The target is an exonuclease domain-containing protein from Acetobacteraceae.

Target sequence: MSILFFDTETTGLAKPGLPTGHEDQPHCVQLAAILTDDQGREEGCVNVIIRPDGWTVPDGAAAVHGITTEKAARYGIREQVASVLFYDLTSRADLLVAHNIQFDRQIVATMYARAKRAEWKLPEAQFCTMEAATPLVNLPPTPRMRAAGIIKPKAPKLEECIRHFYGETLEGAHDALVDVRACARIYFEMKRMGEAA

Starting minibinder sequence: MELKKFSDEEIQKLQDIAYDWLAENSPDFEAGNDLKGLAVSLFQLDGKQYTVLDISVNGEIKPVAVAFDEQNKVVGEIIVDN

Modelled complex:
Amino acid sequence: MSILFFDTETTGLAKPGLPTGHEDQPHCVQLAAILTDDQGREEGCVNVIIRPDGWTVPDGAAAVHGITTEKAARYGIREQVASVLFYDLTSRADLLVAHNIQFDRQIVATMYARAKRAEWKLPEAQFCTMEAATPLVNLPPTPRMRAAGIIKPKAPKLEECIRHFYGETLEGAHDALVDVRACARIYFEMKRMGEAA
Amino acid sequence: MELKKFSDEEIQKLQDIAYDWLAENSPDFEAGNDLKGLAVSLFQLDGKQYTVLDISVNGEIKPVAVAFDEQNKVVGEIIVDN
């Protein structure tokens, strides 16, 4: 059994009122993925910056992940090349895993649509480490959640999971490779606990 | 595998190898074309590391990138248009 963990850094949040691949949908700026066996032994890896083509990285996004338009233009490969590399890794995976996978799969679907590969599909079997970790980390609801009548635990950020499970600070958070490795780490922790596939 | 910054010299070496390979192996590649490496990434699979060179020819970004093994031998093209 092979598992693909992935994470994206982006220009912004997905816009649910717009079609996949719409020019106003966010762009993937960094894509990292790690293919492992069912014991976490690495079988493949991609870690790429994506070159802007007709778009820029907003200053607010760059402040979070450190990838400016200038850095992405200097070191980024074409979105179409990144799509092919990622698709090859997904074709080898039996399970796709991300922290908040609903978000990152929308980013990938938009990337595929822009690369003229809208027919390309992700693995059917998927696991969200954020959803699985929510009852385990058990953070109190935020004031906004309470005002909306939501009493269930807040969905934990990846760094909150690392702090909860290990008592550690996640160094270099918002680098996609750092984040995908942390995602894999908590996945196998939860698998050992019987809380993951 | 961390992001790697490639020097201009490293990119030029990959360009030259890609030029020779394309001249020999691609029916659409014309002698005298000006090939330029645009960006480089690393890709790992099954314990082997590959280098991927994104290219332009005569100032036009091409529908292919060139992949190299750890000995900088071309292992193939990555096709990016339909």

Every structure and binding outcome here comes from computation, not from experiment.

Compared with the starting design, does the candidate with E2I and V40W have improved predicted binding? No, predicted binding declines sharply. Beforehand, the binder's loop residue E2 grazes target N47 and L177, and V40, on its first strand, grazes target Y75 and I77. Afterward, the binder cannot be placed reliably. Tryptophan may be too bulky here, though its effect cannot be separated from that of E2I.

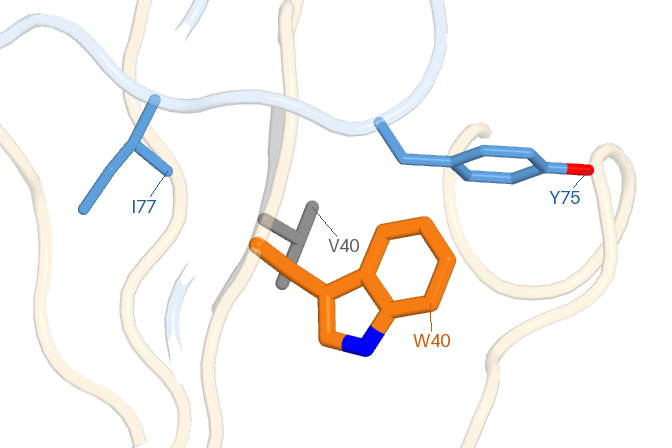
V40W is shown with the old side chain in gray, the new one in orange, and target Y75 and I77 in blue. The close-ups each come from a single predicted structure, whose polar contacts are dashed; the text counts only contacts that most of the models share.

Is any binding benefit predicted from V40A alone? Yes, a large predicted benefit, and this candidate becomes the running best. Alanine, like valine, only brushes target Y75 and I77. Elsewhere, binder D46 gains a salt bridge with target R92 and binder V80 settles against target V84, although binder Q44 loses its packing with target C45 and binder K5 nears the like-charged target K71. The smaller side chain may let the binder seat better overall.

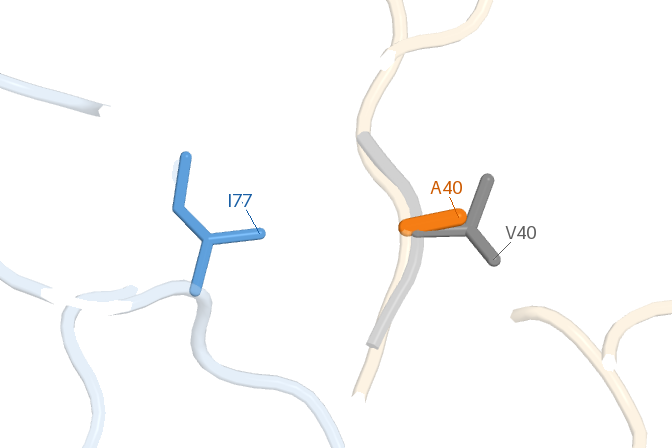
V40A is shown with target I77.

After F6N, is the binder expected to hold the target more or less avidly? Far less avidly, the prediction suggests. The binder's loop residue F6 makes only glancing contact with target Y75, yet asparagine leaves no dependable binding arrangement. So light a contact does not explain the loss; perhaps the aromatic ring supports the binder's own structure.

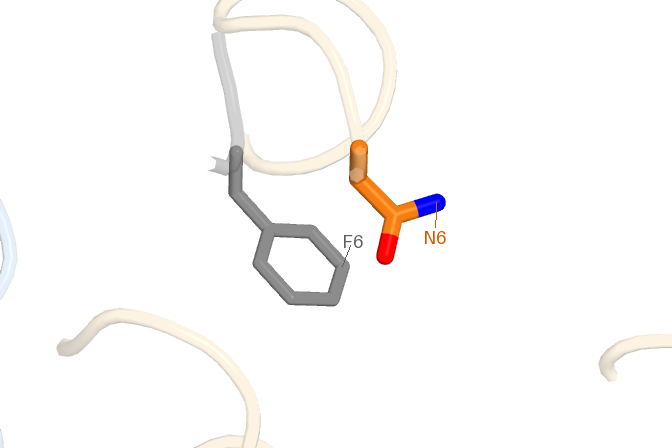
F6N is shown with the variant laid onto the earlier design's pose and no target residue close enough to draw.

Would A39I with L45D count as affinity-maturing in the model? No, the pair greatly erodes predicted affinity. On the binder's first strand, A39 rests against target I77 and L45 against target R92; with the substitutions, the binder's placement becomes uncertain. Branched isoleucine might crowd the first site, while aspartate, though opposite in charge to arginine, gives up leucine's nonpolar surface. Either could be responsible.

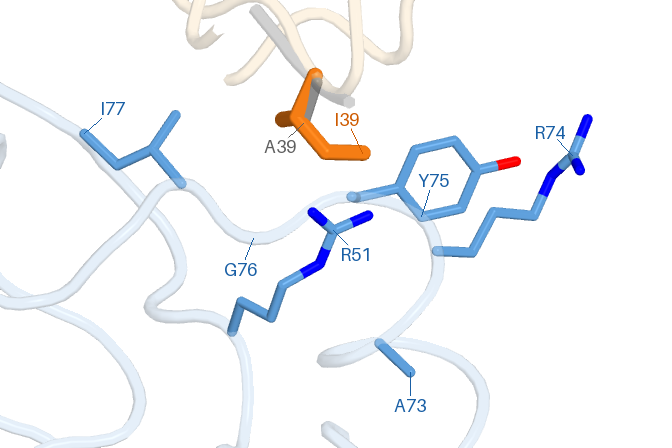
A39I is shown with target R51 and the stretch from A73 to I77.

Is the candidate with I55L and N82I predicted to strengthen or weaken binding? It is predicted to weaken it greatly. On the binder's second strand, I55 makes a backbone hydrogen bond to target R78, whereas L55 keeps no consistent target contact. The binder's terminal residue 82 goes from skimming target R117 to packing against target Q80. These changes suggest an unfavorable shift in seating, which cannot be assigned to one substitution.

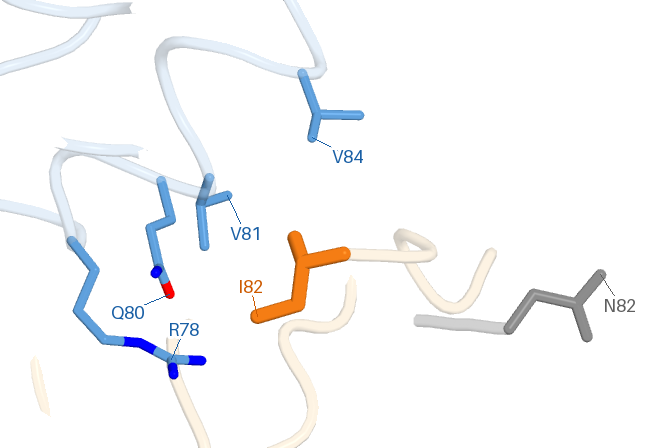
N82I is shown with target R78, Q80, V81 and V84, with the old binder laid onto the new pose.

Against the running best, does the A39R version have improved predicted binding? No, predicted binding declines. Binder A39 packs against target I77, while arginine reaches across target R74, Y75, G76 and I77 and hydrogen-bonds to the R74 backbone. It also brings a positive charge near that target arginine. Repulsion or crowding plausibly outweighs the added contacts.

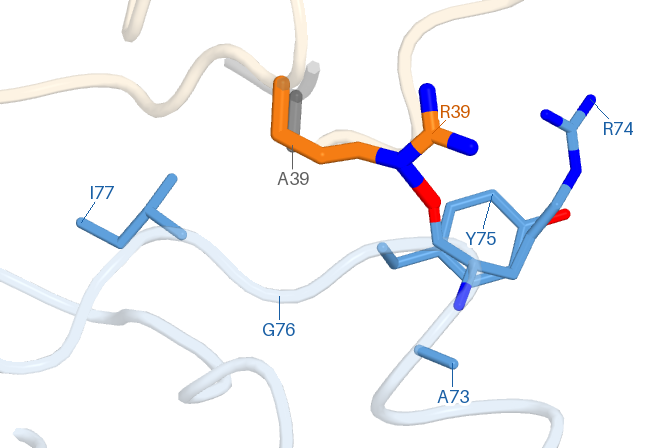
A39R is shown with target A73, R74, Y75, G76 and I77.

Is there any computed binding benefit from D54F with I79R? None; the pair is a severe predicted liability. Binder D54, on the second strand, lies against target I77 and R78, forming a salt bridge with R78 and a hydrogen bond to its backbone. Binder I79, on the fourth strand, scarcely meets target V84. The candidate yields no trustworthy bound structure. Losing the aspartate's charge pairing is the likelier cause, but I79R is not tested alone.

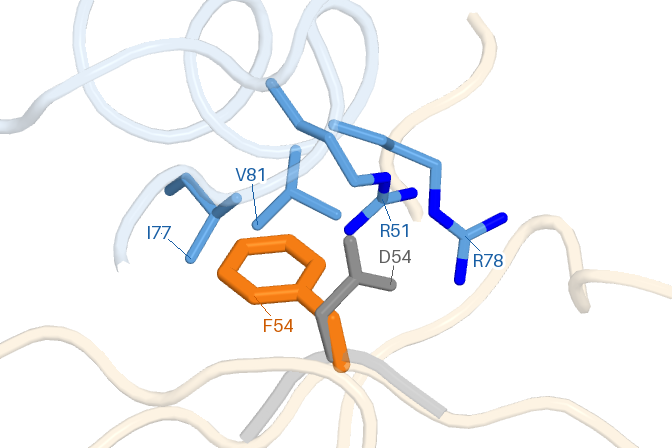
D54F is shown with target R51, I77, R78 and V81, with the variant laid onto the earlier design's pose.

After F43L and V64S, is modelled binding more or less avid? Apparently neither; it looks about the same in the model, and the running best stays. Binder F43, on the first strand, nestles against target V46, L85 and L89, whereas the smaller leucine only grazes target C45, V46 and L85. On the third strand, binder position 64 trades a backbone hydrogen bond to target R78 for light contact with R78 and V81. The thinner contacts do not explain the level outcome.

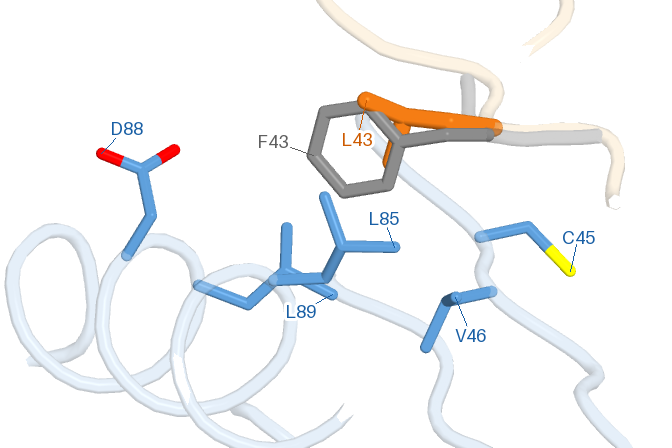
F43L is shown with target C45, V46, L85, D88 and L89.

Would I79L be expected to mature affinity? No, predicted affinity stays flat, and the substitution is not kept. Both isoleucine and leucine at this binder position lie at the edge of contact with target V84, so exchanging one nonpolar shape for another probably changes little.

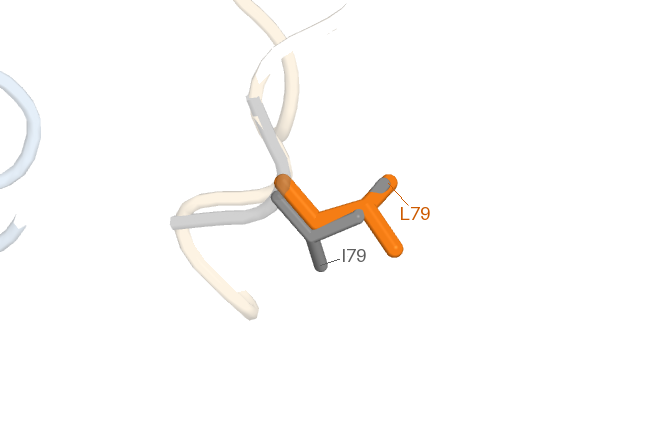
I79L is shown with no target residue near enough to be drawn.

Are K5L and V64T together predicted to strengthen or weaken binding? They are predicted to strengthen it, and both join V40A in the running best. Leucine at binder loop position 5 keeps the packing against target Y75 and removes a positive charge near target K71. Binder T64 retains valine's backbone hydrogen bond to target R78. Binder F43 and Q44 gain packing with target D88 and C45, respectively, and binder N82 hydrogen-bonds to the backbone of target K116. Relief of repulsion is a reasonable explanation, though neither substitution is isolated.

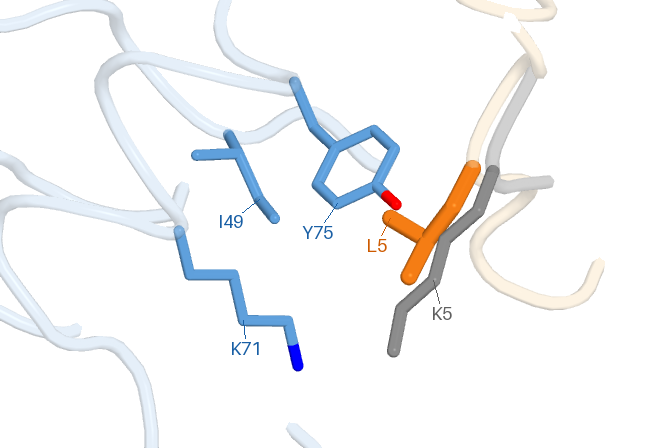
K5L is shown with target I49, K71 and Y75.

Does the candidate with M1F and K62E improve on the running best in predicted binding? No, predicted binding is on a par, and neither substitution is kept. At the binder's N-terminus, phenylalanine preserves methionine's contacts with target C45 and V46 and adds N47. Binder loop position 62 keeps its backbone hydrogen bond to target R78 despite the charge reversal, while binder N82 loses its bond to target K116. Small gains and losses may cancel.

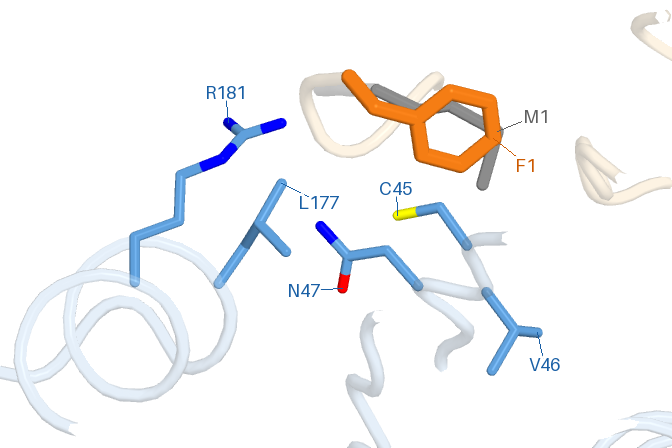
M1F is shown with target C45, V46, N47, L177 and R181.

Does the model show any binding benefit from S41V with I79P? It predicts no benefit and no harm, so the running best stands. On the binder's first strand, valine sits against target V48 and I77 just as serine does. Binder P79 still brushes target V84, but no longer R117. Binder F43 and I78 lose their packing with target D88 and V84, respectively, apparently at little net cost.

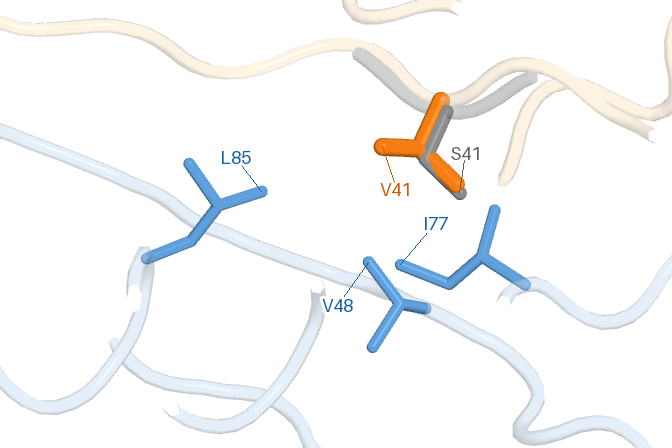
S41V is shown with target V48, I77 and L85.

With A40G and I78L, is the target predicted to be bound more or less avidly? Neither, it seems; predicted binding looks unchanged, and the pair is left behind. Glycine keeps alanine's faint contact with target Y75 and I77, consistent with binder position 40 suiting very small residues. On the fourth strand, binder position 78 exchanges packing against target V84 for a light touch on L85, with no evident overall penalty.

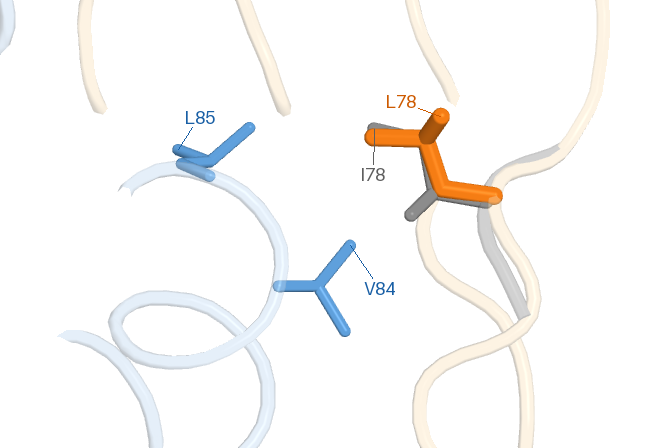
I78L is shown with target V84 and L85.

Would F6L with V80Q be considered affinity-maturing by prediction? No, the pair erodes predicted affinity. Binder position 6 still only grazes target Y75. In the binder's terminal loop, V80 packs against target Q80, V81 and V84 and makes a backbone hydrogen bond to target R117; glutamine instead packs against V84 and R117. Binder T64 and N82 also lose their hydrogen bonds to the target, despite new packing elsewhere. A polar side chain may suit this largely nonpolar patch poorly, but losing the ring of binder F6 could also account for the decline.

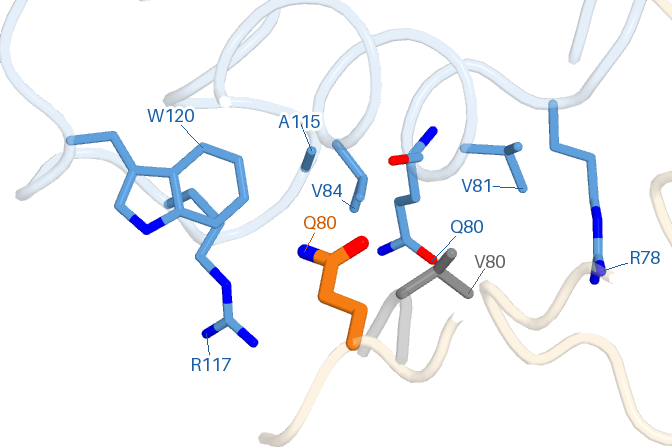
Binder V80Q is shown with target residues including Q80, V81, V84 and R117.

Is the candidate with I61P and K62D predicted to bind more strongly or more weakly? It is predicted to bind more strongly, and becomes the running best. Both binder loop positions keep their roles, with 61 lying against target R78 and 62 hydrogen-bonding to it through the backbone. Binder D54 gains packing with target V81, while binder T64 and N82 lose hydrogen bonds to target R78 and K116, respectively. Proline may stiffen the loop, and aspartate may complement the arginine. However, K62E gives no gain alongside M1F, so charge alone is an uncertain explanation.

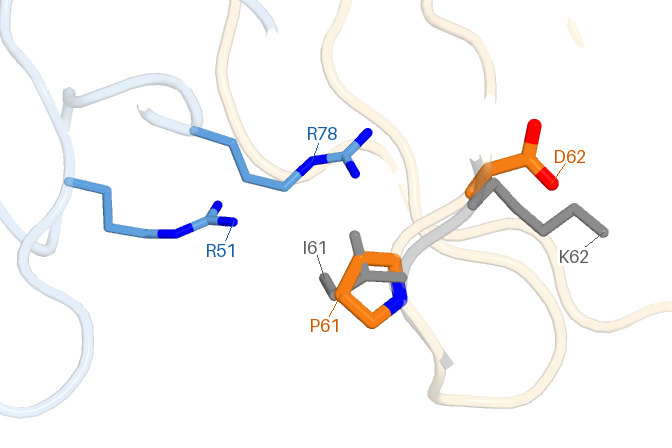
I61P and K62D are shown with target R51 and R78.

Relative to the running best, has predicted binding improved in the version with E2F and N82L? No, it is computed to be about level, and neither is carried forward. Binder position 2 still skims target N47 but no longer L177. Binder L82 packs against target R117, where asparagine only brushes K116 and R117. Meanwhile, binder D46 loses its salt bridge with target R92, which may offset the new packing.

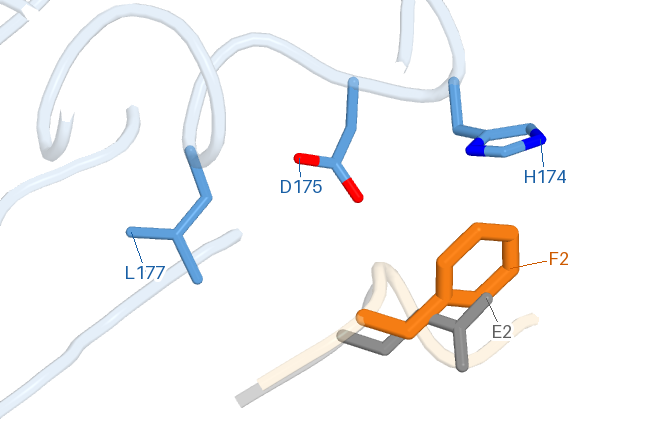
E2F is shown with target H174, D175 and L177.

Is any binding benefit expected from F6L with G47Y? None; the pair is a predicted liability. Tyrosine at binder loop position 47 packs against target E43, which glycine hardly reaches, and binder position 6 keeps its slight contact with target Y75. Binder D54 loses its packing with target V81. The loop may need glycine's flexibility, but every candidate that replaces F6 fares worse, so suspicion falls there too.

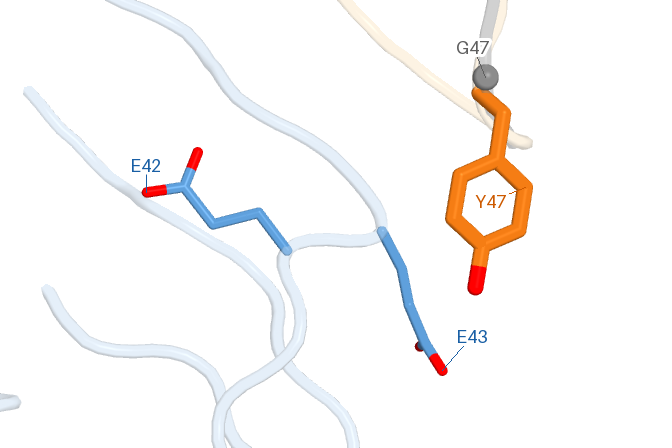
G47Y is shown with target E42 and E43.

The best design overall carries K5L, V40A, I61P, K62D and V64T. It is predicted to bind far better than the start, and its interface is modelled with confidence.

Final sequence: MELKLFSDEEIQKLQDIAYDWLAENSPDFEAGNDLKGLAASLFQLDGKQYTVLDISVNGEPDPTAVAFDEQNKVVGEIIVDN

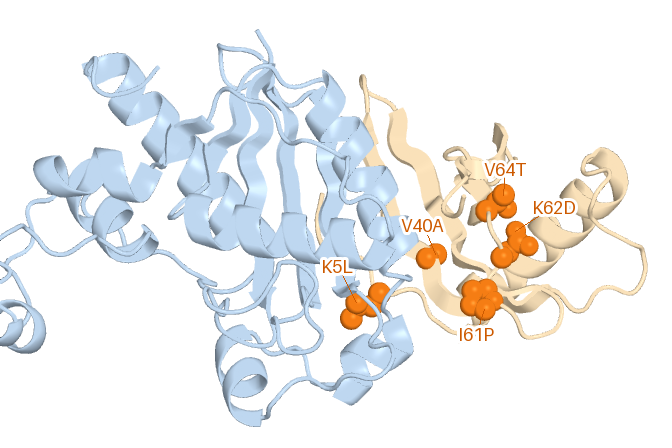
The whole final complex is shown with the target in pale blue, the binder in pale orange, and side chains that differ from the start as orange spheres.

The predictions favor a binder that combines nonpolar packing with acidic residues facing the target's arginines. Binder Q44 and D46 pair backbone to backbone with target C45 and E43, while binder M1 and L3 cover the target strand from C45 to I49. Nonpolar binder residues F43, V52, A65, I78 and V80 meet the target helix around V81, V84 and L85. Among the charges, binder D54 pairs with target R51 and R78, binder D46 with target R92, and binder D8 with target R74.

The clearest predicted preference is for a small residue at binder position 40, along with alanine at 39 and phenylalanine at 6. Binder L5 with T64, and P61 with D62, are favored as pairs. The predictions argue against arginine at binder position 39 and asparagine at 6. Less certainly, because the substitutions come in pairs, they discourage bulk at binder positions 40 and 47, glutamine at 80, and replacing L45, D54 or I55. Extra contacts at the binder's ends bring no predicted gain in the combinations tried.